Researcher: The target is the phosphatase NudJ: MVWKPHVTVAAVVEWEGRFLMVEERPEGDAVVYNQPAGHLDPGESLTHAVIRETREETAWGFQPEALVGVYLWQPDPADTERSFLRIAFTGSLTEHDPNQALDQEIIRTCWKRPEELEAHAVGLRSPLVMRCIRDYQAGHRYPLALLGHLLPPGCP

The starting nanobody, numbered sequentially along its chain, is: EVQLVESGGGLVQPGGSLTLSCAASGSTFGVRVMAWYRQAPGKKRELVAGIFPDGDIVYADSVKGRFTISRDNAKNSVYLQMNSLRAEDTAVYYCAVIHLTSPQETHWGQGTLVTVSS

Here is the predicted structure of the unmutated complex.
Amino acid sequence: MVWKPHVTVAAVVEWEGRFLMVEERPEGDAVVYNQPAGHLDPGESLTHAVIRETREETAWGFQPEALVGVYLWQPDPADTERSFLRIAFTGSLTEHDPNQALDQEIIRTCWKRPEELEAHAVGLRSPLVMRCIRDYQAGHRYPLALLGHLLPPGCP
Amino acid sequence: EVQLVESGGGLVQPGGSLTLSCAASGSTFGVRVMAWYRQAPGKKRELVAGIFPDGDIVYADSVKGRFTISRDNAKNSVYLQMNSLRAEDTAVYYCAVIHLTSPQETHWGQGTLVTVSS
Repeated sequence: MVWKPHVTVAAVVEWEGRFLMVEERPEGDAVVYNQPAGHLDPGESLTHAVIRETREETAWGFQPEALVGVYLWQPDPADTERSFLRIAFTGSLTEHDPNQALDQEIIRTCWKRPEELEAHAVGLRSPLVMRCIRDYQAGHRYPLALLGHLLPPGCP
Repeated sequence: EVQLVESGGGLVQPGGSLTLSCAASGSTFGVRVMAWYRQAPGKKRELVAGIFPDGDIVYADSVKGRFTISRDNAKNSVYLQMNSLRAEDTAVYYCAVIHLTSPQETHWGQGTLVTVSS
């Protein structure tokens, strides 16, 4: 049996030192913050996935322009079966649809400074949230051409 | 094209209040942040408050709890309610409309002077 990680995508979007975040309540837990993010779906490209997840979670259109990084994360040191591979993008917002319903677990979108996210009482969805921000601030930008998509015709 | 008309500046005593208004013309609210900046003599211009298209609001730490930004979509206007004013709030206040996808297309008002003096 071949082991497989969870493949996820995320959008890193910044304005005036503030980052687009989603405020969410996963499964009745405390409120946490994340980038707009989610799983790659069957039959879609990584760029389509990040556009779709950003739209679903924030009602913003998103134009990917560069990669910030690719991260492998194992949340529980004792659980070698559960890991996440995150492909983080940066880019530009295009339009906001005020009439679009957000995904069920999303409370709202917000714009936060890194200092606000690192504050004592603030919960983050994972350590990847701040890692992506720090790498973005360090100027990590890689061409989208790094991603090779060999998908059947008609896949988005 | 965006044009911004500011009003409400003036002289006020410490502890006092003022309301600044900015009327925007043109179709500006979709992908744009409506914001107030200020510039005191000898200092760089700084963000005071902003309201995003998705409704999120941000404040500078120095004004949080004292200033309130709001907007009226029907009048295409943004307001800054300034309470508990201090001498260090003395500055020229600028209304700005910032395009999130093209920041070089920021539009500025001419500024309105707020003086807090005892």

Modeller: Every structure and outcome here is computed rather than measured, so treat each as a plausible estimate.

Researcher: The first trial is T28I in the binder's CDR1. Which way does predicted affinity move?

Modeller: Thr28 has no assignable contacts, because the starting design cannot be placed reliably on the target. With isoleucine, predicted affinity stays about level. The placement remains uncertain, and Thr28 stays.

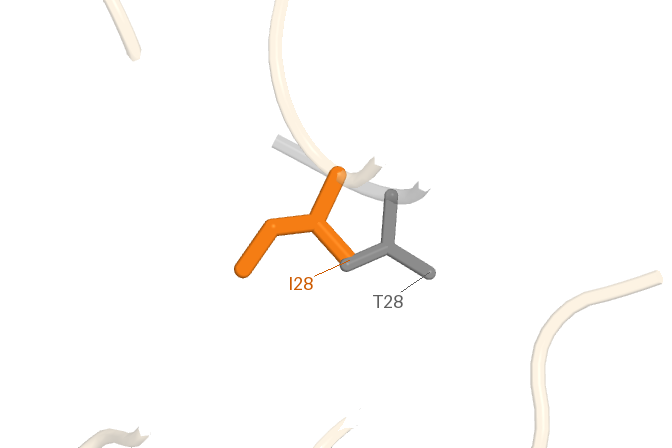
T28I, with no target residue near enough to draw; close-ups show old side chains in gray, new ones in orange and target residues in blue. Each close-up shows one of several predicted models, with close polar atoms joined by dashes; the text counts only contacts that most of the models share.

Researcher: Asp54 in CDR2 likewise has no assignable partners. Is the D54W variant predicted to be the better binder?

Modeller: No, it is predicted to be worse. There is still no dependable binding geometry to explain why, and the starting design stands.

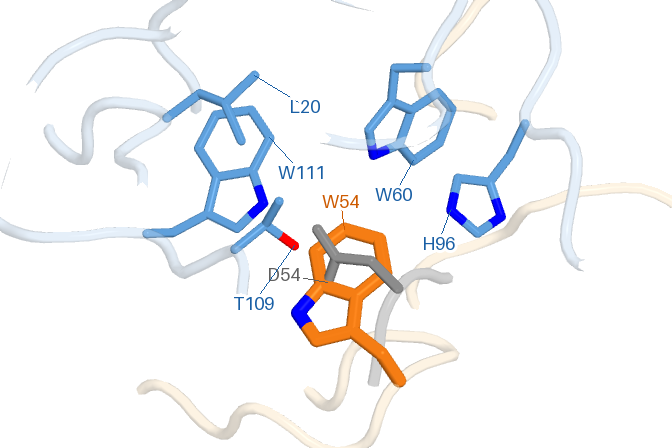
D54W, with target Leu20, Trp60, His96, Thr109 and Trp111.

Researcher: Suppose someone swaps in D56E, at another CDR2 aspartate with unknown contacts. Is that an upgrade?

Modeller: Yes, a predicted upgrade. The binder now takes a defined position, with Glu56 against Cys110 and Trp111 on a target strand. The charge is unchanged, so the extra methylene may help by extending its reach. This becomes the best design so far.

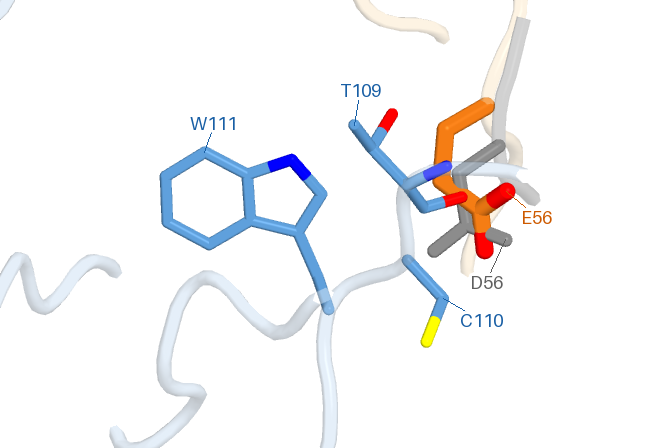
D56E, with target Thr109, Cys110 and Trp111.

Researcher: In that design, binder Asp54 hydrogen-bonds to target Trp60 and Thr109 and rests against Trp60 and His96. Is the D54M variant expected to bind more tightly?

Modeller: No, about as tightly. Methionine keeps only the His96 contact, while binder Glu56 gains a hydrogen bond to the backbone of target Trp111. The gain may offset the losses. The mutation is not kept.

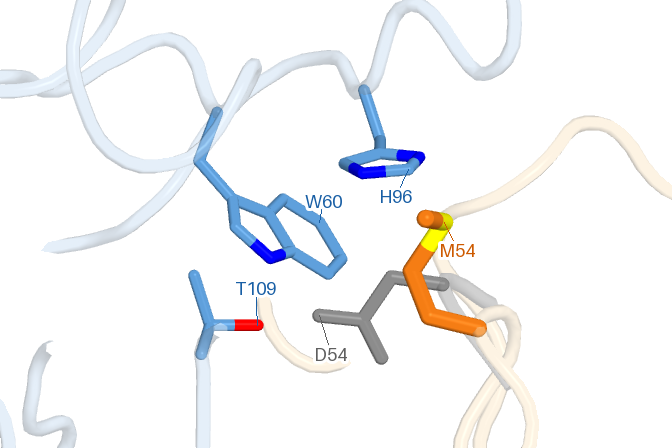
D54M, with target Trp60, His96 and Thr109.

Researcher: Thr101 in CDR3 lies against target Leu93 and Thr94. Where does T101L take the affinity?

Modeller: Nowhere much, by prediction. Leucine only grazes target Ser92, Leu93 and Thr94, suggesting that its extra hydrophobic surface finds little use on this strand. Thr101 stays.

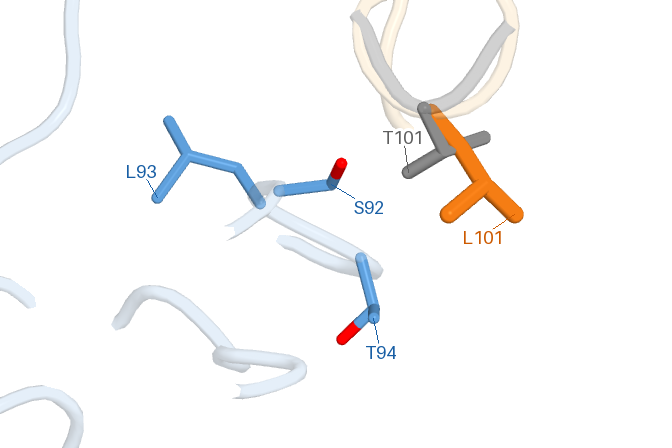
T101L, with target Ser92, Leu93 and Thr94.

Researcher: Beside that threonine, binder Leu100 touches target Trp15 and Trp60. Do L100V and T101S together make a better predicted binder?

Modeller: No, a comparable one. Val100 just brushes target Leu93, and Ser101 meets target Ser92. The contacts do not explain why leaving both tryptophans costs so little. Neither mutation is carried forward.

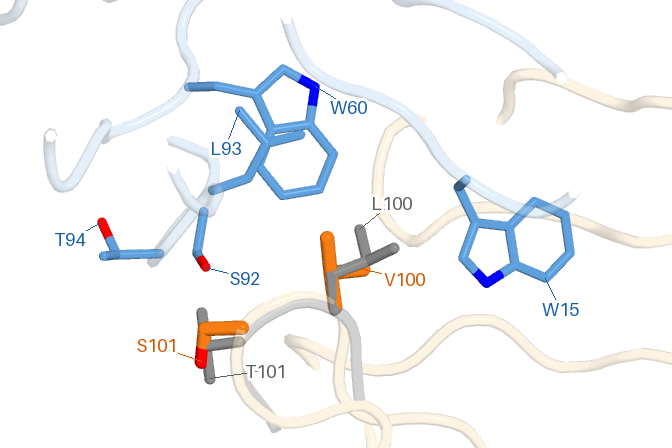
L100V and T101S, with target Trp15, Trp60, Ser92, Leu93 and Thr94.

Researcher: Val33 in CDR1 sits against target Trp15. Would V33M be an upgrade?

Modeller: No, a predicted downgrade, and the binder's placement becomes uncertain. Compact valine may fit beside the indole ring where the longer methionine cannot. Val33 stays.

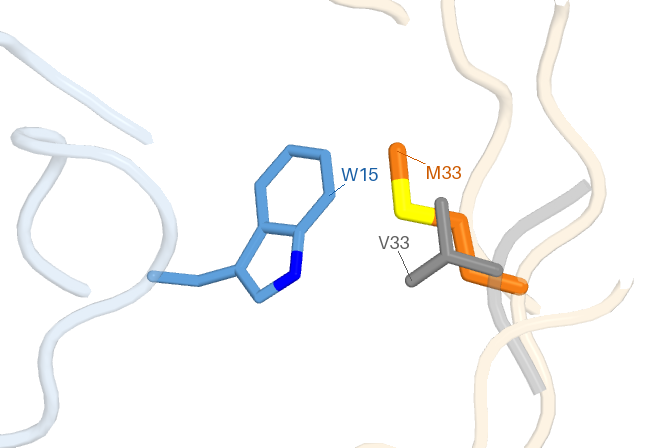
V33M, with target Trp15.

Researcher: Back to binder Asp54 and its target partners Trp60, His96 and Thr109. Does the D54N variant bind more tightly than the best design so far?

Modeller: Yes, far more tightly in the prediction, and it is kept. Asn54 retains only the His96 contact, while binder Leu100 gains one with target Leu93. That hardly explains so large a gain. Methionine and tryptophan also remove the charge without helping, so the site may prefer a side chain that is neutral but still small and polar.

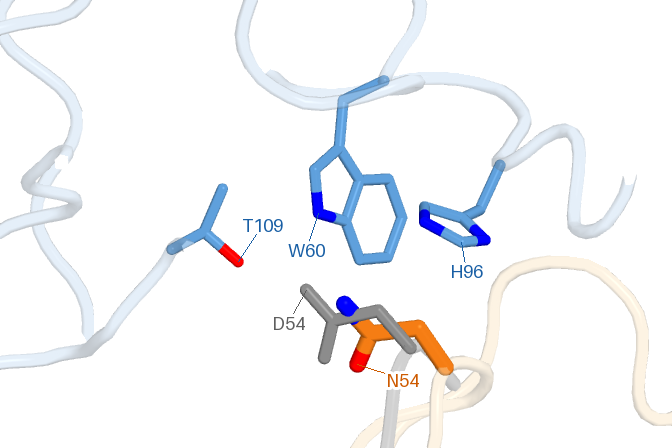
D54N, with target Trp60, His96 and Thr109.

Researcher: Gly50 in CDR2 skims target Trp15, and Ile98 in CDR3 leans on it. Which way does affinity move with G50F plus I98S?

Modeller: Steeply downward, by prediction, with no reliable placement left. Phenylalanine may crowd Trp15, and serine may withdraw hydrophobic support, but this trial cannot separate the two. Both are dropped.

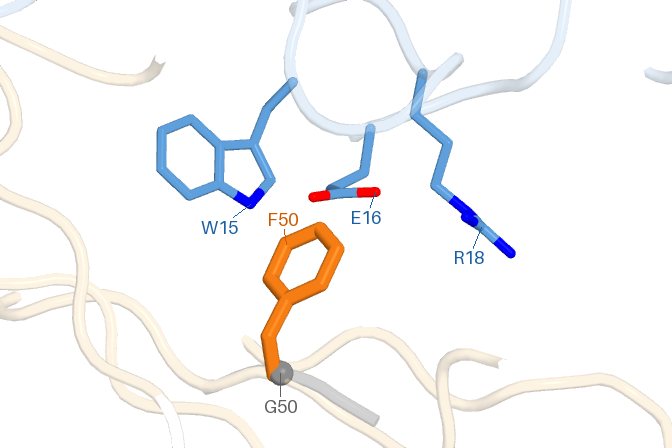
G50F, with target Trp15, Glu16 and Arg18.

Researcher: Phe52 in CDR2 contacts both Trp15 and Trp111 of the target. Is the F52P variant predicted to be better?

Modeller: No, far worse. Proline scarcely reaches Trp111, and binder Glu56 loses its contact with that residue, although binder Leu100 gains one. Proline probably cannot span the two tryptophans and may also distort the loop. Phe52 stays.

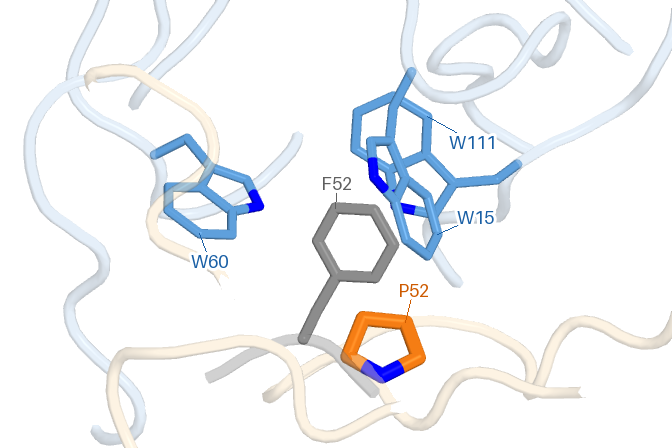
F52P, with target Trp15, Trp60 and Trp111.

Researcher: Next to that phenylalanine, binder Pro53 rests on target Trp60. Suppose F52M and P53G go in together. Is that an upgrade?

Modeller: No, a computed downgrade, so neither is kept. Met52 still reaches target Trp15 and Trp111, while Gly53 hardly meets Trp60. Binder Asn54 gains contact with Trp60, and Glu56 hydrogen-bonds to the backbone of target Cys110. Losing the aromatic ring, loosening the loop, or both may outweigh those additions.

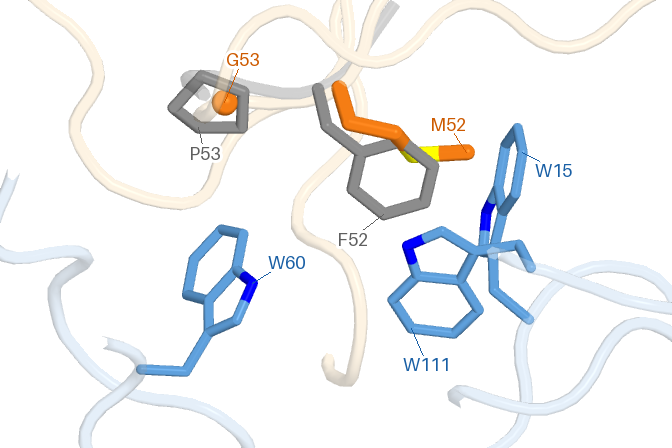
F52M and P53G, with target Trp15, Trp60 and Trp111.

Researcher: The backbone of binder Tyr59 hydrogen-bonds to target Arg18, and binder Leu100 touches target Trp15, Trp60 and Leu93. Does Y59F with L100V tighten binding?

Modeller: No, modelled binding is weaker, and both are dropped. Phe59 keeps the backbone bond, and Val100 trades target Trp60 for Trp111. Binder Thr101 gains a hydrogen bond to target Ser92, while binder Val31 loses target Thr94 and Glu95. Neither mutation appears alone, so the cause is unresolved.

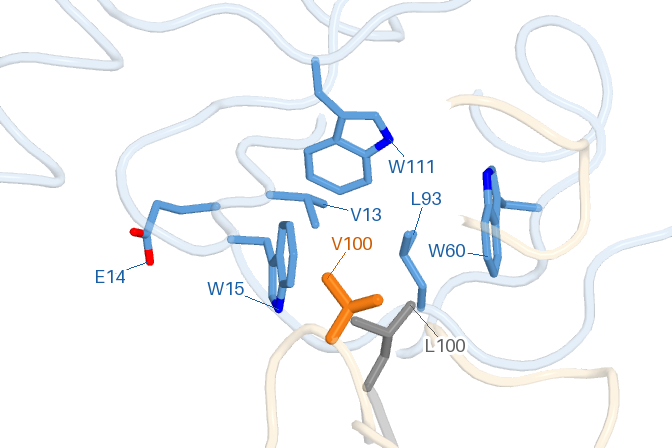
L100V, with target Val13, Glu14, Trp15, Trp60, Leu93 and Trp111.

Researcher: Binder Pro53 still rests on target Trp60. In which direction does P53A move affinity?

Modeller: Upward, by prediction, making this the best design so far. Ala53 touches Trp60 only lightly, but binder Asn54 now meets it, and binder Arg32 contacts target Thr94 and hydrogen-bonds to its backbone. Binder Val31 loses target Thr94 and Glu95, and Leu100 leaves Trp60. Alanine may let the loop resettle without making it as flexible as glycine would.

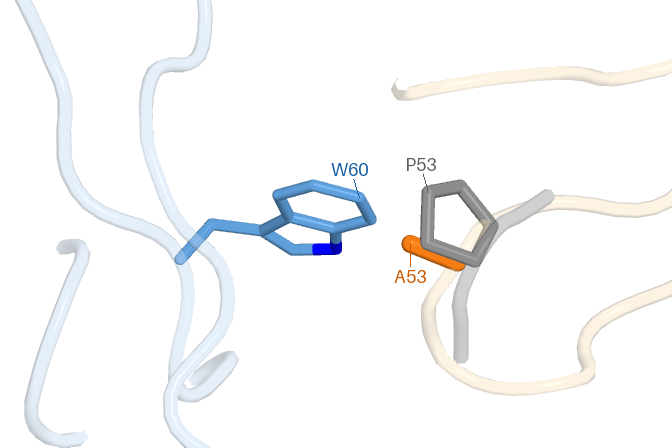
P53A, with target Trp60.

Researcher: Binder Gly50 makes only glancing contact with target Trp15. Is the G50D variant predicted to be the better binder?

Modeller: No, far worse, and the complex loses its defined geometry. A carboxylate may be costly to bury beside the indole. Together with the G50F pair, this suggests there is little room here. Gly50 stays.

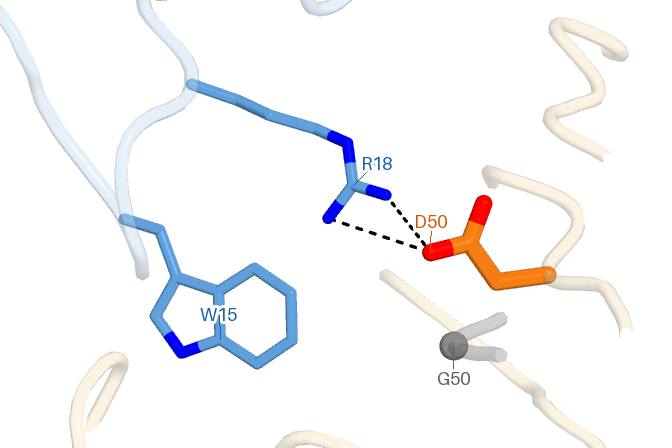
G50D, with target Trp15 and Arg18.

Researcher: Binder Glu56 now hydrogen-bonds to target Thr109 and the Cys110 backbone, and lies against Cys110 and Trp111. Would going back with E56D be an upgrade?

Modeller: Yes, a predicted upgrade, and it is kept. Asp56 gives up Cys110, holds the Thr109 hydrogen bond, and nestles against Thr109 and Trp111. The earlier preference is reversed, perhaps because the shorter side chain fits better once the loop carries Ala53 and Asn54.

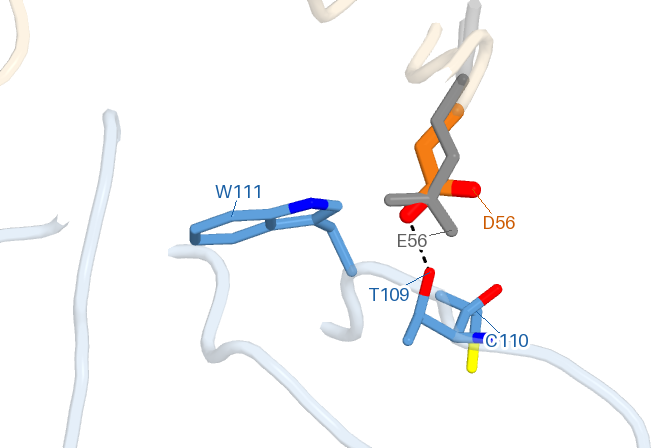
E56D, with target Thr109, Cys110 and Trp111.

Researcher: Arg32 in CDR1 touches target Trp60 and Thr94 and hydrogen-bonds to the latter's backbone. His99 in CDR3 has no consistent target partner. Does the variant with R32N and H99R bind more tightly?

Modeller: Yes, it is predicted to, and both are kept. Asn32 preserves the Trp60 contact and the backbone bond, while Arg99 also lacks a consistent partner. Binder Ala35 now meets target Trp15, and binder Leu100 gains target Trp111 and a backbone-to-backbone hydrogen bond with Leu93. A salt bridge from binder Lys64 to target Glu116 disappears. The loops may seat more closely, but neither mutation can take the credit alone.

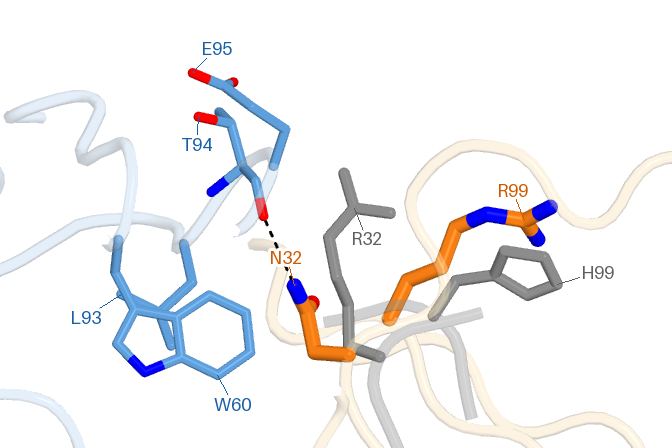
R32N and H99R, with target Trp60, Leu93, Thr94 and Glu95.

Researcher: Which design is best overall?

Modeller: The one carrying R32N, P53A, D54N and H99R, which has a confidently modelled interface and is predicted to bind far better than the start: EVQLVESGGGLVQPGGSLTLSCAASGSTFGVNVMAWYRQAPGKKRELVAGIFANGDIVYADSVKGRFTISRDNAKNSVYLQMNSLRAEDTAVYYCAVIRLTSPQETHWGQGTLVTVSS

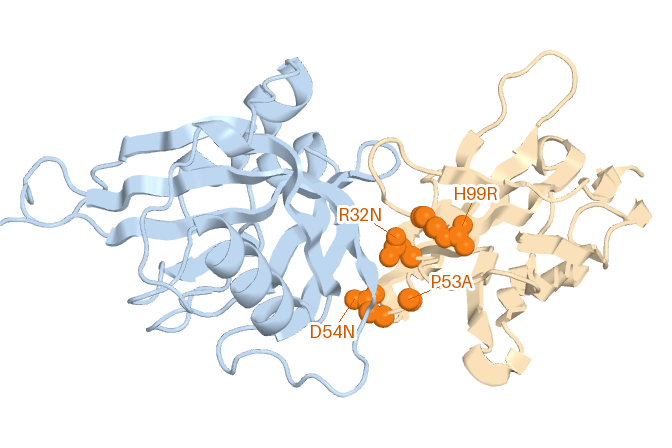
The whole final complex, with the target pale blue, the binder pale orange and side chains that differ from the start as orange spheres.

Researcher: What does this target want from a binder?

Modeller: The predictions favor covering three target tryptophans. Trp15 takes hydrophobic side chains: binder Val33, Ala35, Leu47, Phe52, Val58, Ile98 and Leu100. Aromatic Phe52 also reaches Trp60 and Trp111, and compact Asn32, Ala53 and Asn54 line Trp60.

Polar contacts surround that core. Binder Asn54 and Asp56 both hydrogen-bond to target Thr109 in the final design, while Asn32 and Leu100 bond to the target backbone at Thr94 and Leu93. Binder Tyr37, Ser102 and Gln104 add further hydrogen bonds, and Asp61 forms a salt bridge with target Arg113.

On the binder, the predictions favor glycine at 50, phenylalanine at 52, alanine at 53, a small neutral amide at 54, and an acid at 56 whose best length appears to depend on its neighbours. They argue against methionine at 33, charge or probably bulk at 50, proline at 52 and tryptophan at 54.